# Nanobody mutants against a putative sigma-54 modulation protein

Target, a putative sigma-54 modulation protein from Vibrio caribbeanicus: MKINITGKNIEVTSAIRTHIESKFKKLEKWQADIISCQTSFCEEPNKQKKFEAIITVPKGQLFASAVNDDLYIAVNEVEQKLERQLNKLRHKPEARRTDKPELFEETE

Starting nanobody binder, numbered sequentially: QVQLQESGGGLVQAGGSLRLSCAASGYTSSIANTGWYRQAPGKEREFVAAIYLDGSLNYADSVKGRFTISRDNAKNTVYLQMNSLKPEDTAVYYCAAVVFFSGGKKYWGQGTQVTVSS

Co-folded model of the target and the binder:
Amino acid sequence: MKINITGKNIEVTSAIRTHIESKFKKLEKWQADIISCQTSFCEEPNKQKKFEAIITVPKGQLFASAVNDDLYIAVNEVEQKLERQLNKLRHKPEARRTDKPELFEETE
Amino acid sequence: QVQLQESGGGLVQAGGSLRLSCAASGYTSSIANTGWYRQAPGKEREFVAAIYLDGSLNYADSVKGRFTISRDNAKNTVYLQMNSLKPEDTAVYYCAAVVFFSGGKKYWGQGTQVTVSS
């Protein structure tokens, strides 16, 4: 699964890239539905790290975000949120006319 | 936070070409993807094309082979080259962007009219 990884004012180190790729491997069971997986992270003024992901699927886009002192923990939280959204997509009753793109499902 | 301005719409004969532009301003460094949508009178808005950060592209089946989406990062502008235009392509074309660090908001432009006469 191809994952786009960017950092806003933070270097994308090999350790960060490896962690994101390793955790996001769990999403490979949905790879047939994933058109794009885009991620970005930044540091907020209070030394909090923010990590966000946007997954494009045929019916729309999924979004997840997390903030933590530890970027690695934020990545784990985002991956778990995306898993829950992808599971909901598979277990959602099929709509007979779902040719409209769905907007983001956002988890708190 | 991000504003989108479409341009390049107009009247064109069938078989002709137009190039639409979507200029982004504001906090554009965090744009994750940009796409084009269109809405014909009495119809729902439909997806046309998108370009993602990694340069990958997605097209609706109805426009594949005729439309090309591209990006100029230096100008923060996304283009839609529309060739072999048909009357069915007549619609208001909207640019939309999804932006990181904005709570997952999708930002929309005002739209630009494209009219294809036979």

All structures and binding effects here are predictions; none come from measurements.

## CDR2 and CDR3 against the target's strands

What is the expected effect of F101D/G103D on binding?

Result: It is expected to diminish binding greatly. Binder Phe101 lies against target Lys8, Ser40, Phe41, Cys42, Lys50 and Glu52, while Gly103 only grazes target Phe63. The mutant cannot be placed reliably. Trading a broad ring for a short acid near target Glu52 may be costly, though either mutation could be responsible.

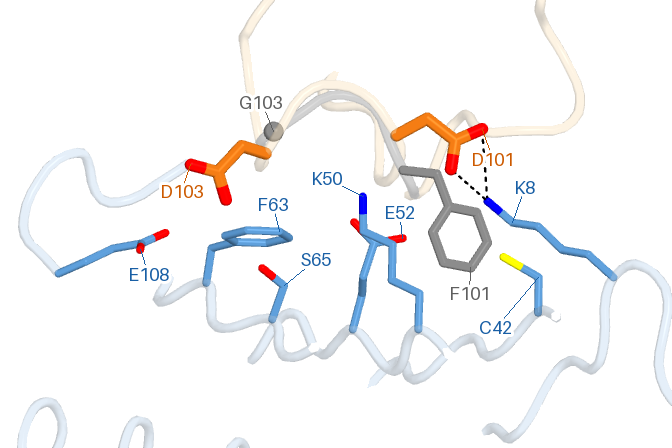
F101D/G103D near target Lys8, Cys42, Glu52 and Phe63, with old side chains gray, new ones orange and target residues blue. The close-ups each come from a single predicted structure, whose polar contacts are dashed; a bond that most other predictions lack is treated as absent in the text.

Does Y52E/F100I give better predicted affinity than the incumbent, still the starting design?

Result: No, far poorer affinity. Binder Tyr52 in CDR2 rests on target Ser36, Gln38 and Thr56, and Phe100 in CDR3 covers target Gln38, Thr39, Ser40, Glu52 and Ile54. With both rings gone, no dependable pose emerges, perhaps because too much packing surface is lost.

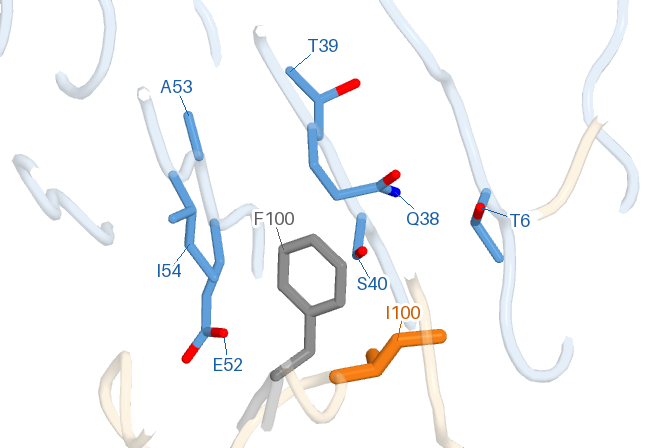
F100I beside target Gln38, Ser40, Glu52 and Ile54.

With D54Q/V98G, is the binder predicted to become less sticky?

Result: No, it becomes stickier. Binder position 54 exchanges a salt bridge with target Lys2 for a hydrogen bond to target Asn4. Gly98 only brushes target Ile54, where valine packed. The pose shifts, letting the binder's framework Tyr37 meet target Lys59 and hydrogen-bond to the target's Val57 backbone. Removing bulk may permit this reseating, but neither mutation is tested alone. This mutant becomes the incumbent.

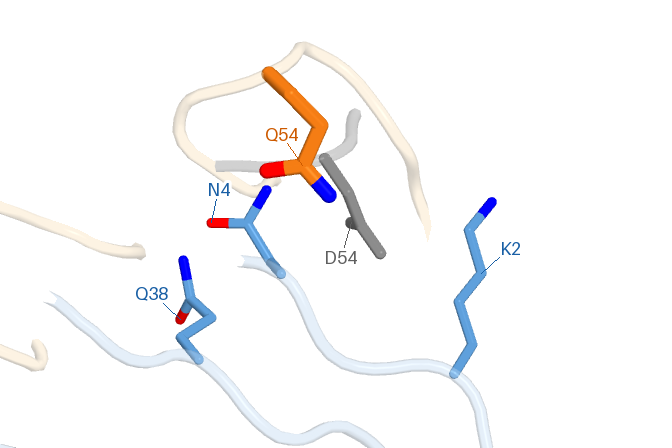
D54Q beside target Lys2, Asn4 and Gln38.

If only predicted improvements are worth making, does G98S/F101Y qualify?

Result: It doesn't; predicted binding drops sharply. Serine adds a side chain where binder Gly98 skims target Ile54 and Gln61, and tyrosine adds a hydroxyl to the ring lying on target Phe41 and Cys42. The pose becomes uncertain, suggesting that at least one site has little tolerance for extra polar bulk.

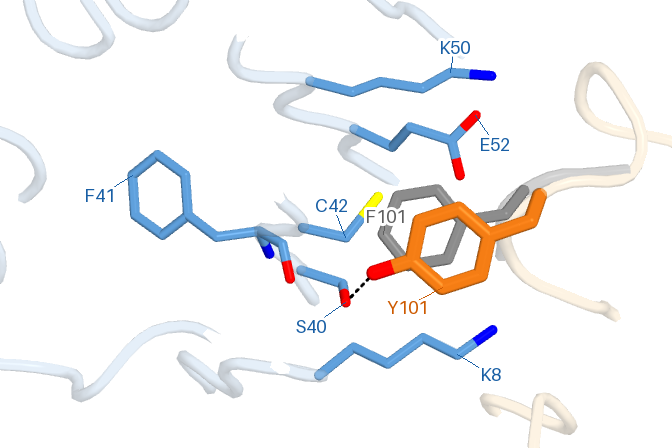
F101Y beside target Ser40, Phe41, Cys42 and Glu52.

Is G98A/F100I predicted to be favourable or unfavourable for binding?

Result: Strongly unfavourable. Again no trustworthy complex forms. Isoleucine branches close to the backbone and may fit poorly where binder Phe100 spans target Gln38 and Ile54. However, Ala98 also adds bulk near target Ile54, so the cause stays open.

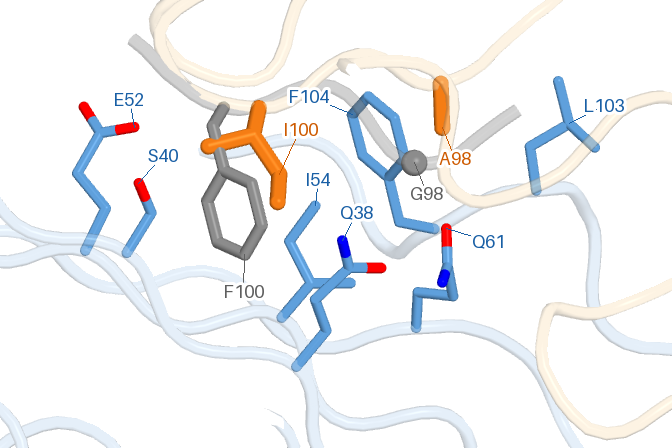
G98A/F100I near target Gln38, Glu52, Ile54 and Gln61.

## The end of CDR3 and the CDR1 loop

Is K106T predicted to be a poorer binder than the incumbent?

Result: No, it is a better binder. Binder Lys106 leans on target Phe104, whereas threonine hydrogen-bonds to target Gln61 and, through a backbone bond, to target Glu105. A short polar side chain seems to suit this spot, even though binder Tyr37 loses its bond to target Val57. K106T is carried forward.

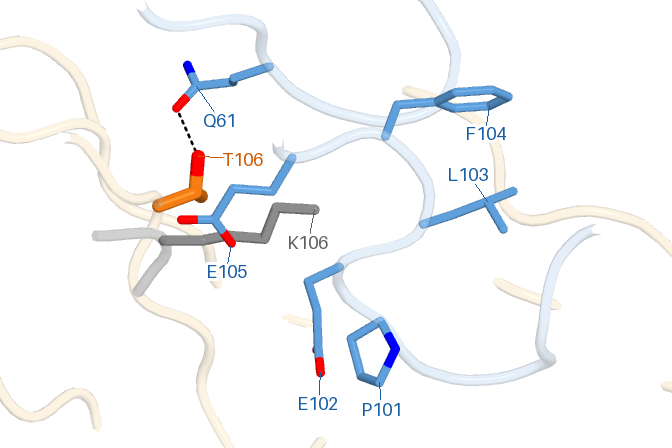
K106T beside target Gln61, Phe104 and Glu105.

How is A32L/L53T expected to affect binding?

Result: It is expected to diminish binding. Binder Ala32's backbone hydrogen bond to target Gln38 disappears, as does Leu53's light contact there. Neighbouring binder Asn33 loses its bonds to target Gln38 and Gln61. New bonds from binder Tyr52 and Gln54 apparently do not compensate.

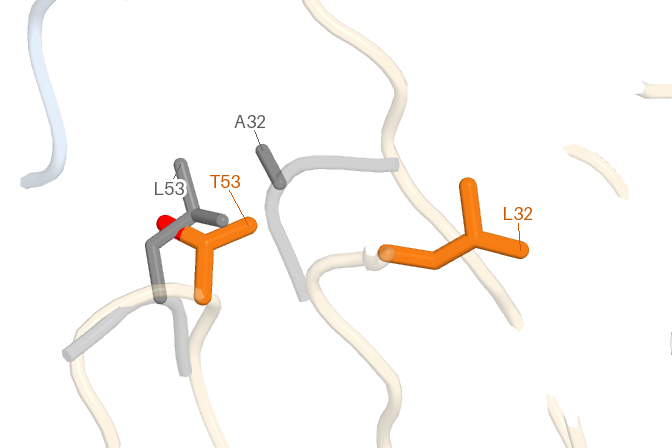
A32L/L53T, with the old binder laid onto the new pose and no target residue close enough to draw.

Does A32L alone improve predicted affinity over the incumbent?

Result: No, affinity is far poorer. Binder Leu32 makes no lasting contact, and Asn33 again lets go of target Gln38 and Gln61. This mutation suffices to disrupt those bonds, probably because the larger side chain displaces CDR1.

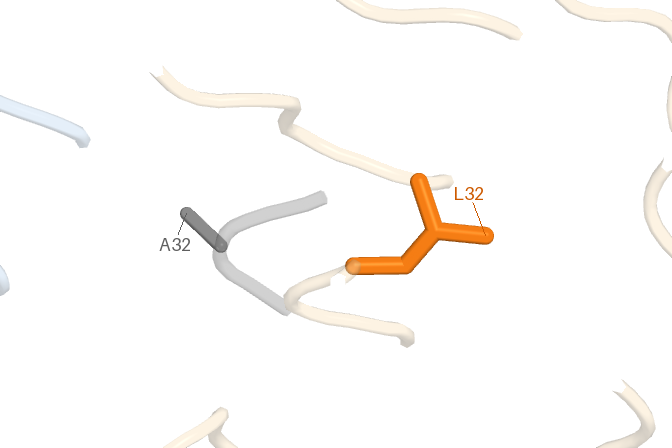
A32L, with the old binder overlaid on the new pose and no target residue near enough to show.

Does S30Y make the modelled binder less sticky?

Result: No, about equally sticky. Binder Ser30 scarcely reaches target Lys8, while tyrosine packs against it and forms a hydrogen bond. An added contact with a flexible lysine may be worth little. The incumbent stays.

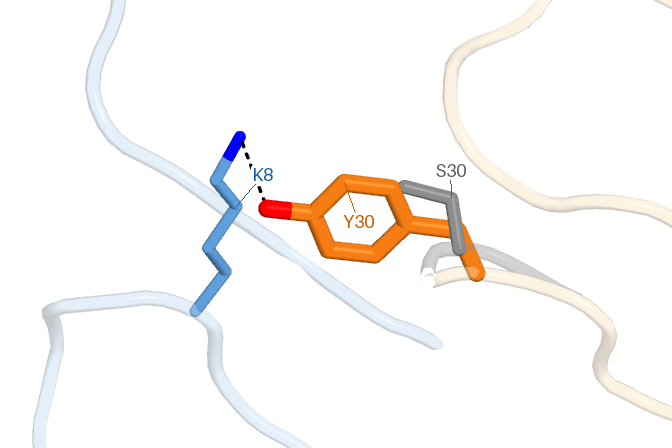
S30Y beside target Lys8.

Does N33Y/G104L qualify as a predicted improvement?

Result: It doesn't; predicted binding falls steeply. Binder Tyr33 keeps a bond to target Gln61 and packs on target Ile54, but both position 33 and Ala32 lose their bonds to target Gln38. Binder Leu104 trades glycine's backbone bond to target Thr107 for packing on target Phe63 and Ser65. The extra packing seems a poor substitute for the lost bonds.

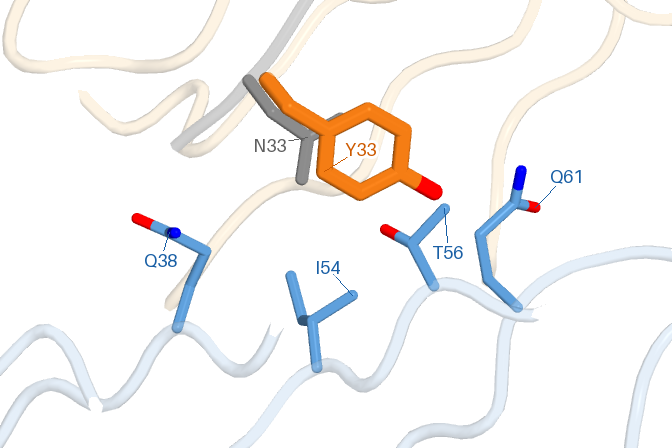
N33Y beside target Gln38, Ile54, Thr56 and Gln61.

Do the predictions rate A32T/V99I favourable or unfavourable?

Result: Strongly unfavourable. Binder Thr32 hydrogen-bonds to target Gln38, but alanine's backbone bond and Asn33's bond to that residue are lost. Binder position 99 stays in light contact with target Ile54 and Phe63. The disturbance of CDR1 resembles that of A32L, making it the likelier cause.

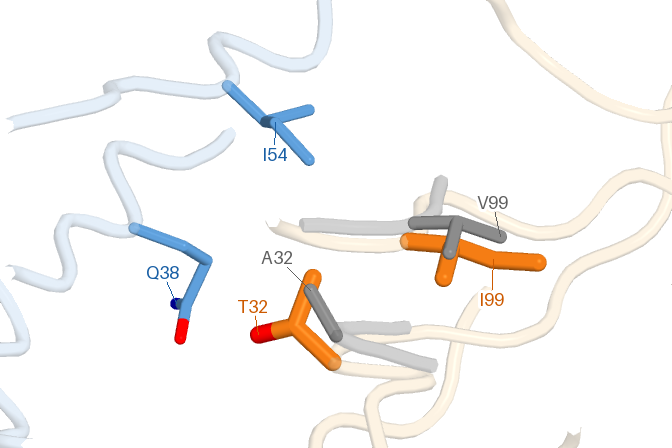
A32T/V99I near target Gln38 and Ile54.

## The CDR3 phenylalanines and CDR2

Is F100L/F101L a poorer binder than the incumbent in the predictions?

Result: No, an equivalent binder. The leucines cover much the same target surface as the rings, and binder Leu101 keeps the backbone bond to target Glu52 while adding one to target Lys50. In this pairing, hydrophobic shape appears sufficient without aromatic rings. The incumbent keeps its phenylalanines.

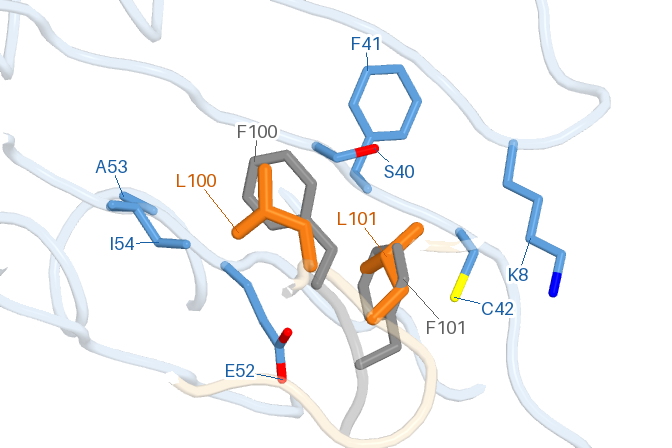
F100L/F101L beside target Lys8, Ser40, Phe41, Cys42, Glu52 and Ile54.

What effect should Y52M/V99I have on predicted binding?

Result: It is expected to enhance binding. Binder Met52 gives up tyrosine's hydrogen bond to target Ser36 but still packs on target Ser36 and Gln38, while Ile99 remains peripheral. Binder Tyr37 regains its bond to target Val57, and binder Asn58 bonds to the target's Ile35 backbone. Flexible methionine may let these neighbours settle, though its share is not isolated. Both mutations join the incumbent.

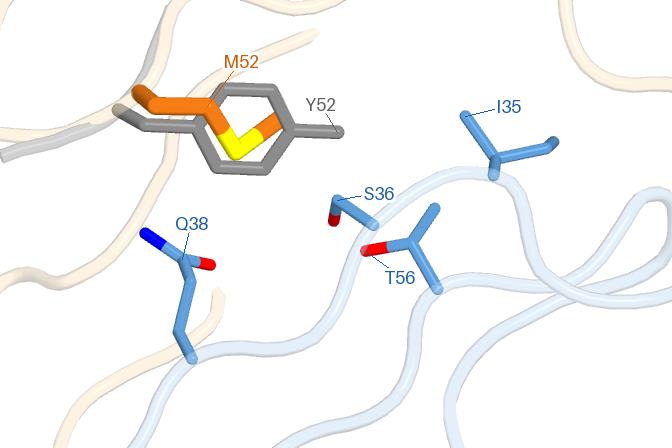
Y52M beside target Ile35, Ser36, Gln38 and Thr56.

Does N58F/F100K offer better computed affinity than the incumbent?

Result: No, far poorer affinity. Phenylalanine cannot make binder Asn58's side-chain bond to target Ile35, and lysine brings charge where binder Phe100 covers target Ile54. Either could explain why no convincing pose is found.

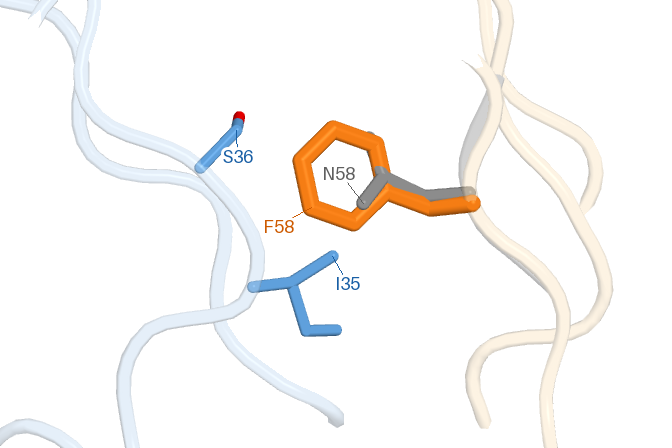
N58F near target Ile35 and Ser36, with the mutant laid onto the earlier design's pose.

## Around target Gln38 and Gln61

Is the binder expected to be less sticky with A32V?

Result: Yes, much less sticky. Binder Val32 only grazes target Gln38, without alanine's backbone bond. Binder Asn33, Asn58 and Thr106 also lose bonds to target Gln38, Ile35 and Gln61, respectively. Even modest enlargement at position 32 seems to unsettle the wider interface.

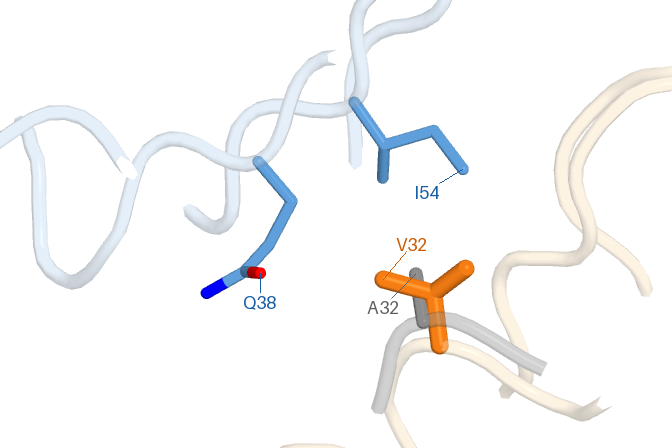
A32V near target Gln38 and Ile54.

On a budget limited to predicted gains, does N33S/T106R qualify?

Result: It doesn't; predicted binding goes far down. Binder Ser33 seems too short to keep asparagine's bonds to target Gln38 and Gln61. Binder Arg106 abandons target Gln61 for target Phe104, where lysine once lay. Binder Glu44 also approaches the like-charged target Glu94. The loss cannot be divided between the mutations.

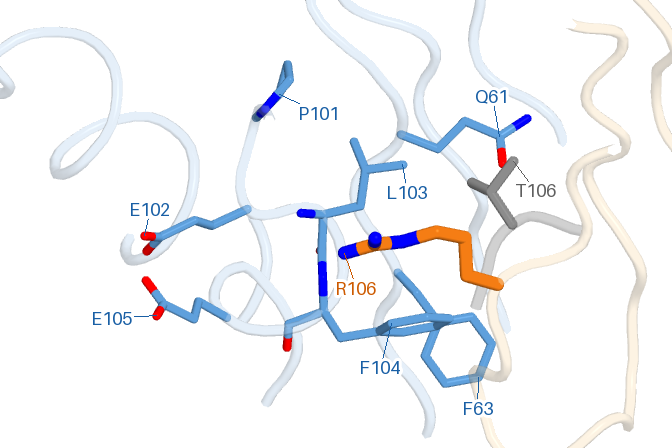
T106R near target Gln61, Phe63 and Phe104.

## Binder position 101

Is F101R expected to be favourable or unfavourable for binding?

Result: Strongly unfavourable. Binder Phe101 packs on target Ser40, Phe41, Cys42, Lys50 and Glu52, with a backbone bond to the last. Arginine holds none of these steadily. Despite the nearby glutamate, this patch appears to need close packing more than an opposite charge.

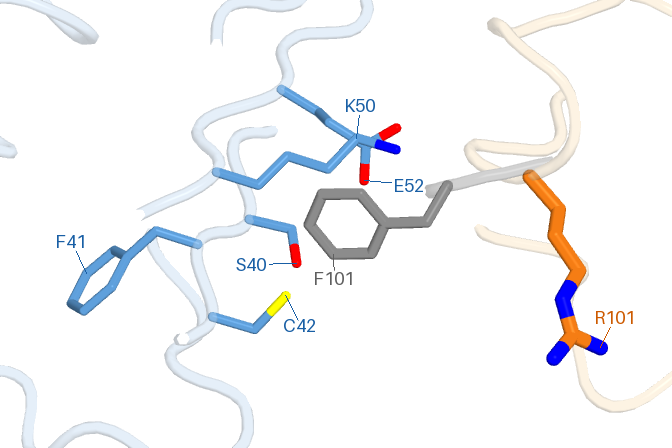
F101R beside target Ser40, Phe41, Cys42, Lys50 and Glu52.

Is F101L predicted to bind more poorly than the incumbent?

Result: Yes, far more poorly. Binder Leu101 keeps neither phenylalanine's packing nor its backbone bond to target Glu52. Leucine was tolerated here alongside Leu100, before Y52M/V99I, so its fit probably depends on the surrounding residues. The contacts do not reveal which difference matters.

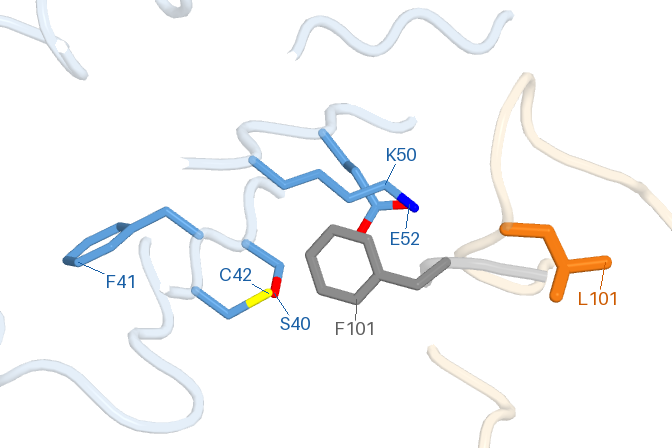
F101L beside target Ser40, Phe41, Cys42, Lys50 and Glu52.

## The whole interface

The best design carries Y52M/D54Q/V98G/V99I/K106T. It is predicted to bind far better than the start, with a confidently modelled interface.

Its sequence: QVQLQESGGGLVQAGGSLRLSCAASGYTSSIANTGWYRQAPGKEREFVAAIMLQGSLNYADSVKGRFTISRDNAKNTVYLQMNSLKPEDTAVYYCAAGIFFSGGKTYWGQGTQVTVSS

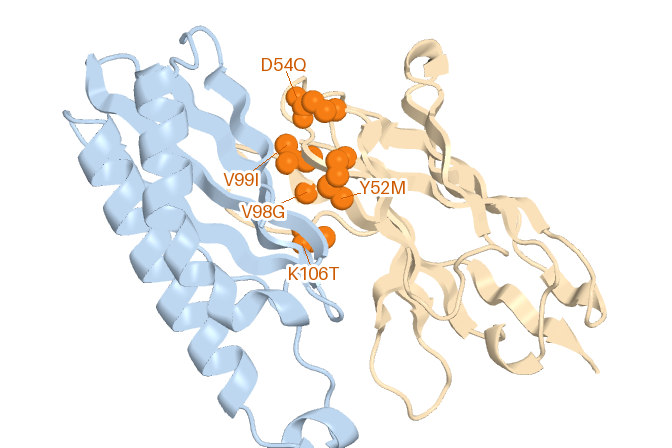
The final complex, with the target pale blue, the binder pale orange and side chains that differ from the start as orange spheres.

The predictions favour hydrophobic side chains at binder positions 100 and 101, spread over the target's strands from Gln38 to Cys42 and Lys50 to Ile54. Phenylalanine at both is the safest choice. Target Gln38 and Gln61 favour compact hydrogen-bonding partners: the backbone of binder Ala32, and binder Asn33 and Thr106.

In the favoured CDR2, Met52 packs on target Ser36 and Gln38, and Asn58 bonds to the target's Ile35 backbone. The binder's framework contributes too: Tyr37, Arg45 and Phe47 hydrogen-bond to the backbone along target Val57 to Gly60, and Glu44 forms a salt bridge with target Lys59. Binder Gln54, Gly98 and Ile99 are supported only in combination with other mutations.

The predictions argue against enlarging binder position 32 and against charge at 101. More tentatively, since these come from paired mutations, they disfavour isoleucine or lysine at 100, any side chain at 98, and replacing Asn33 or Asn58. Above all, they discourage gaining packing at the cost of the hydrogen bonds to target Gln38.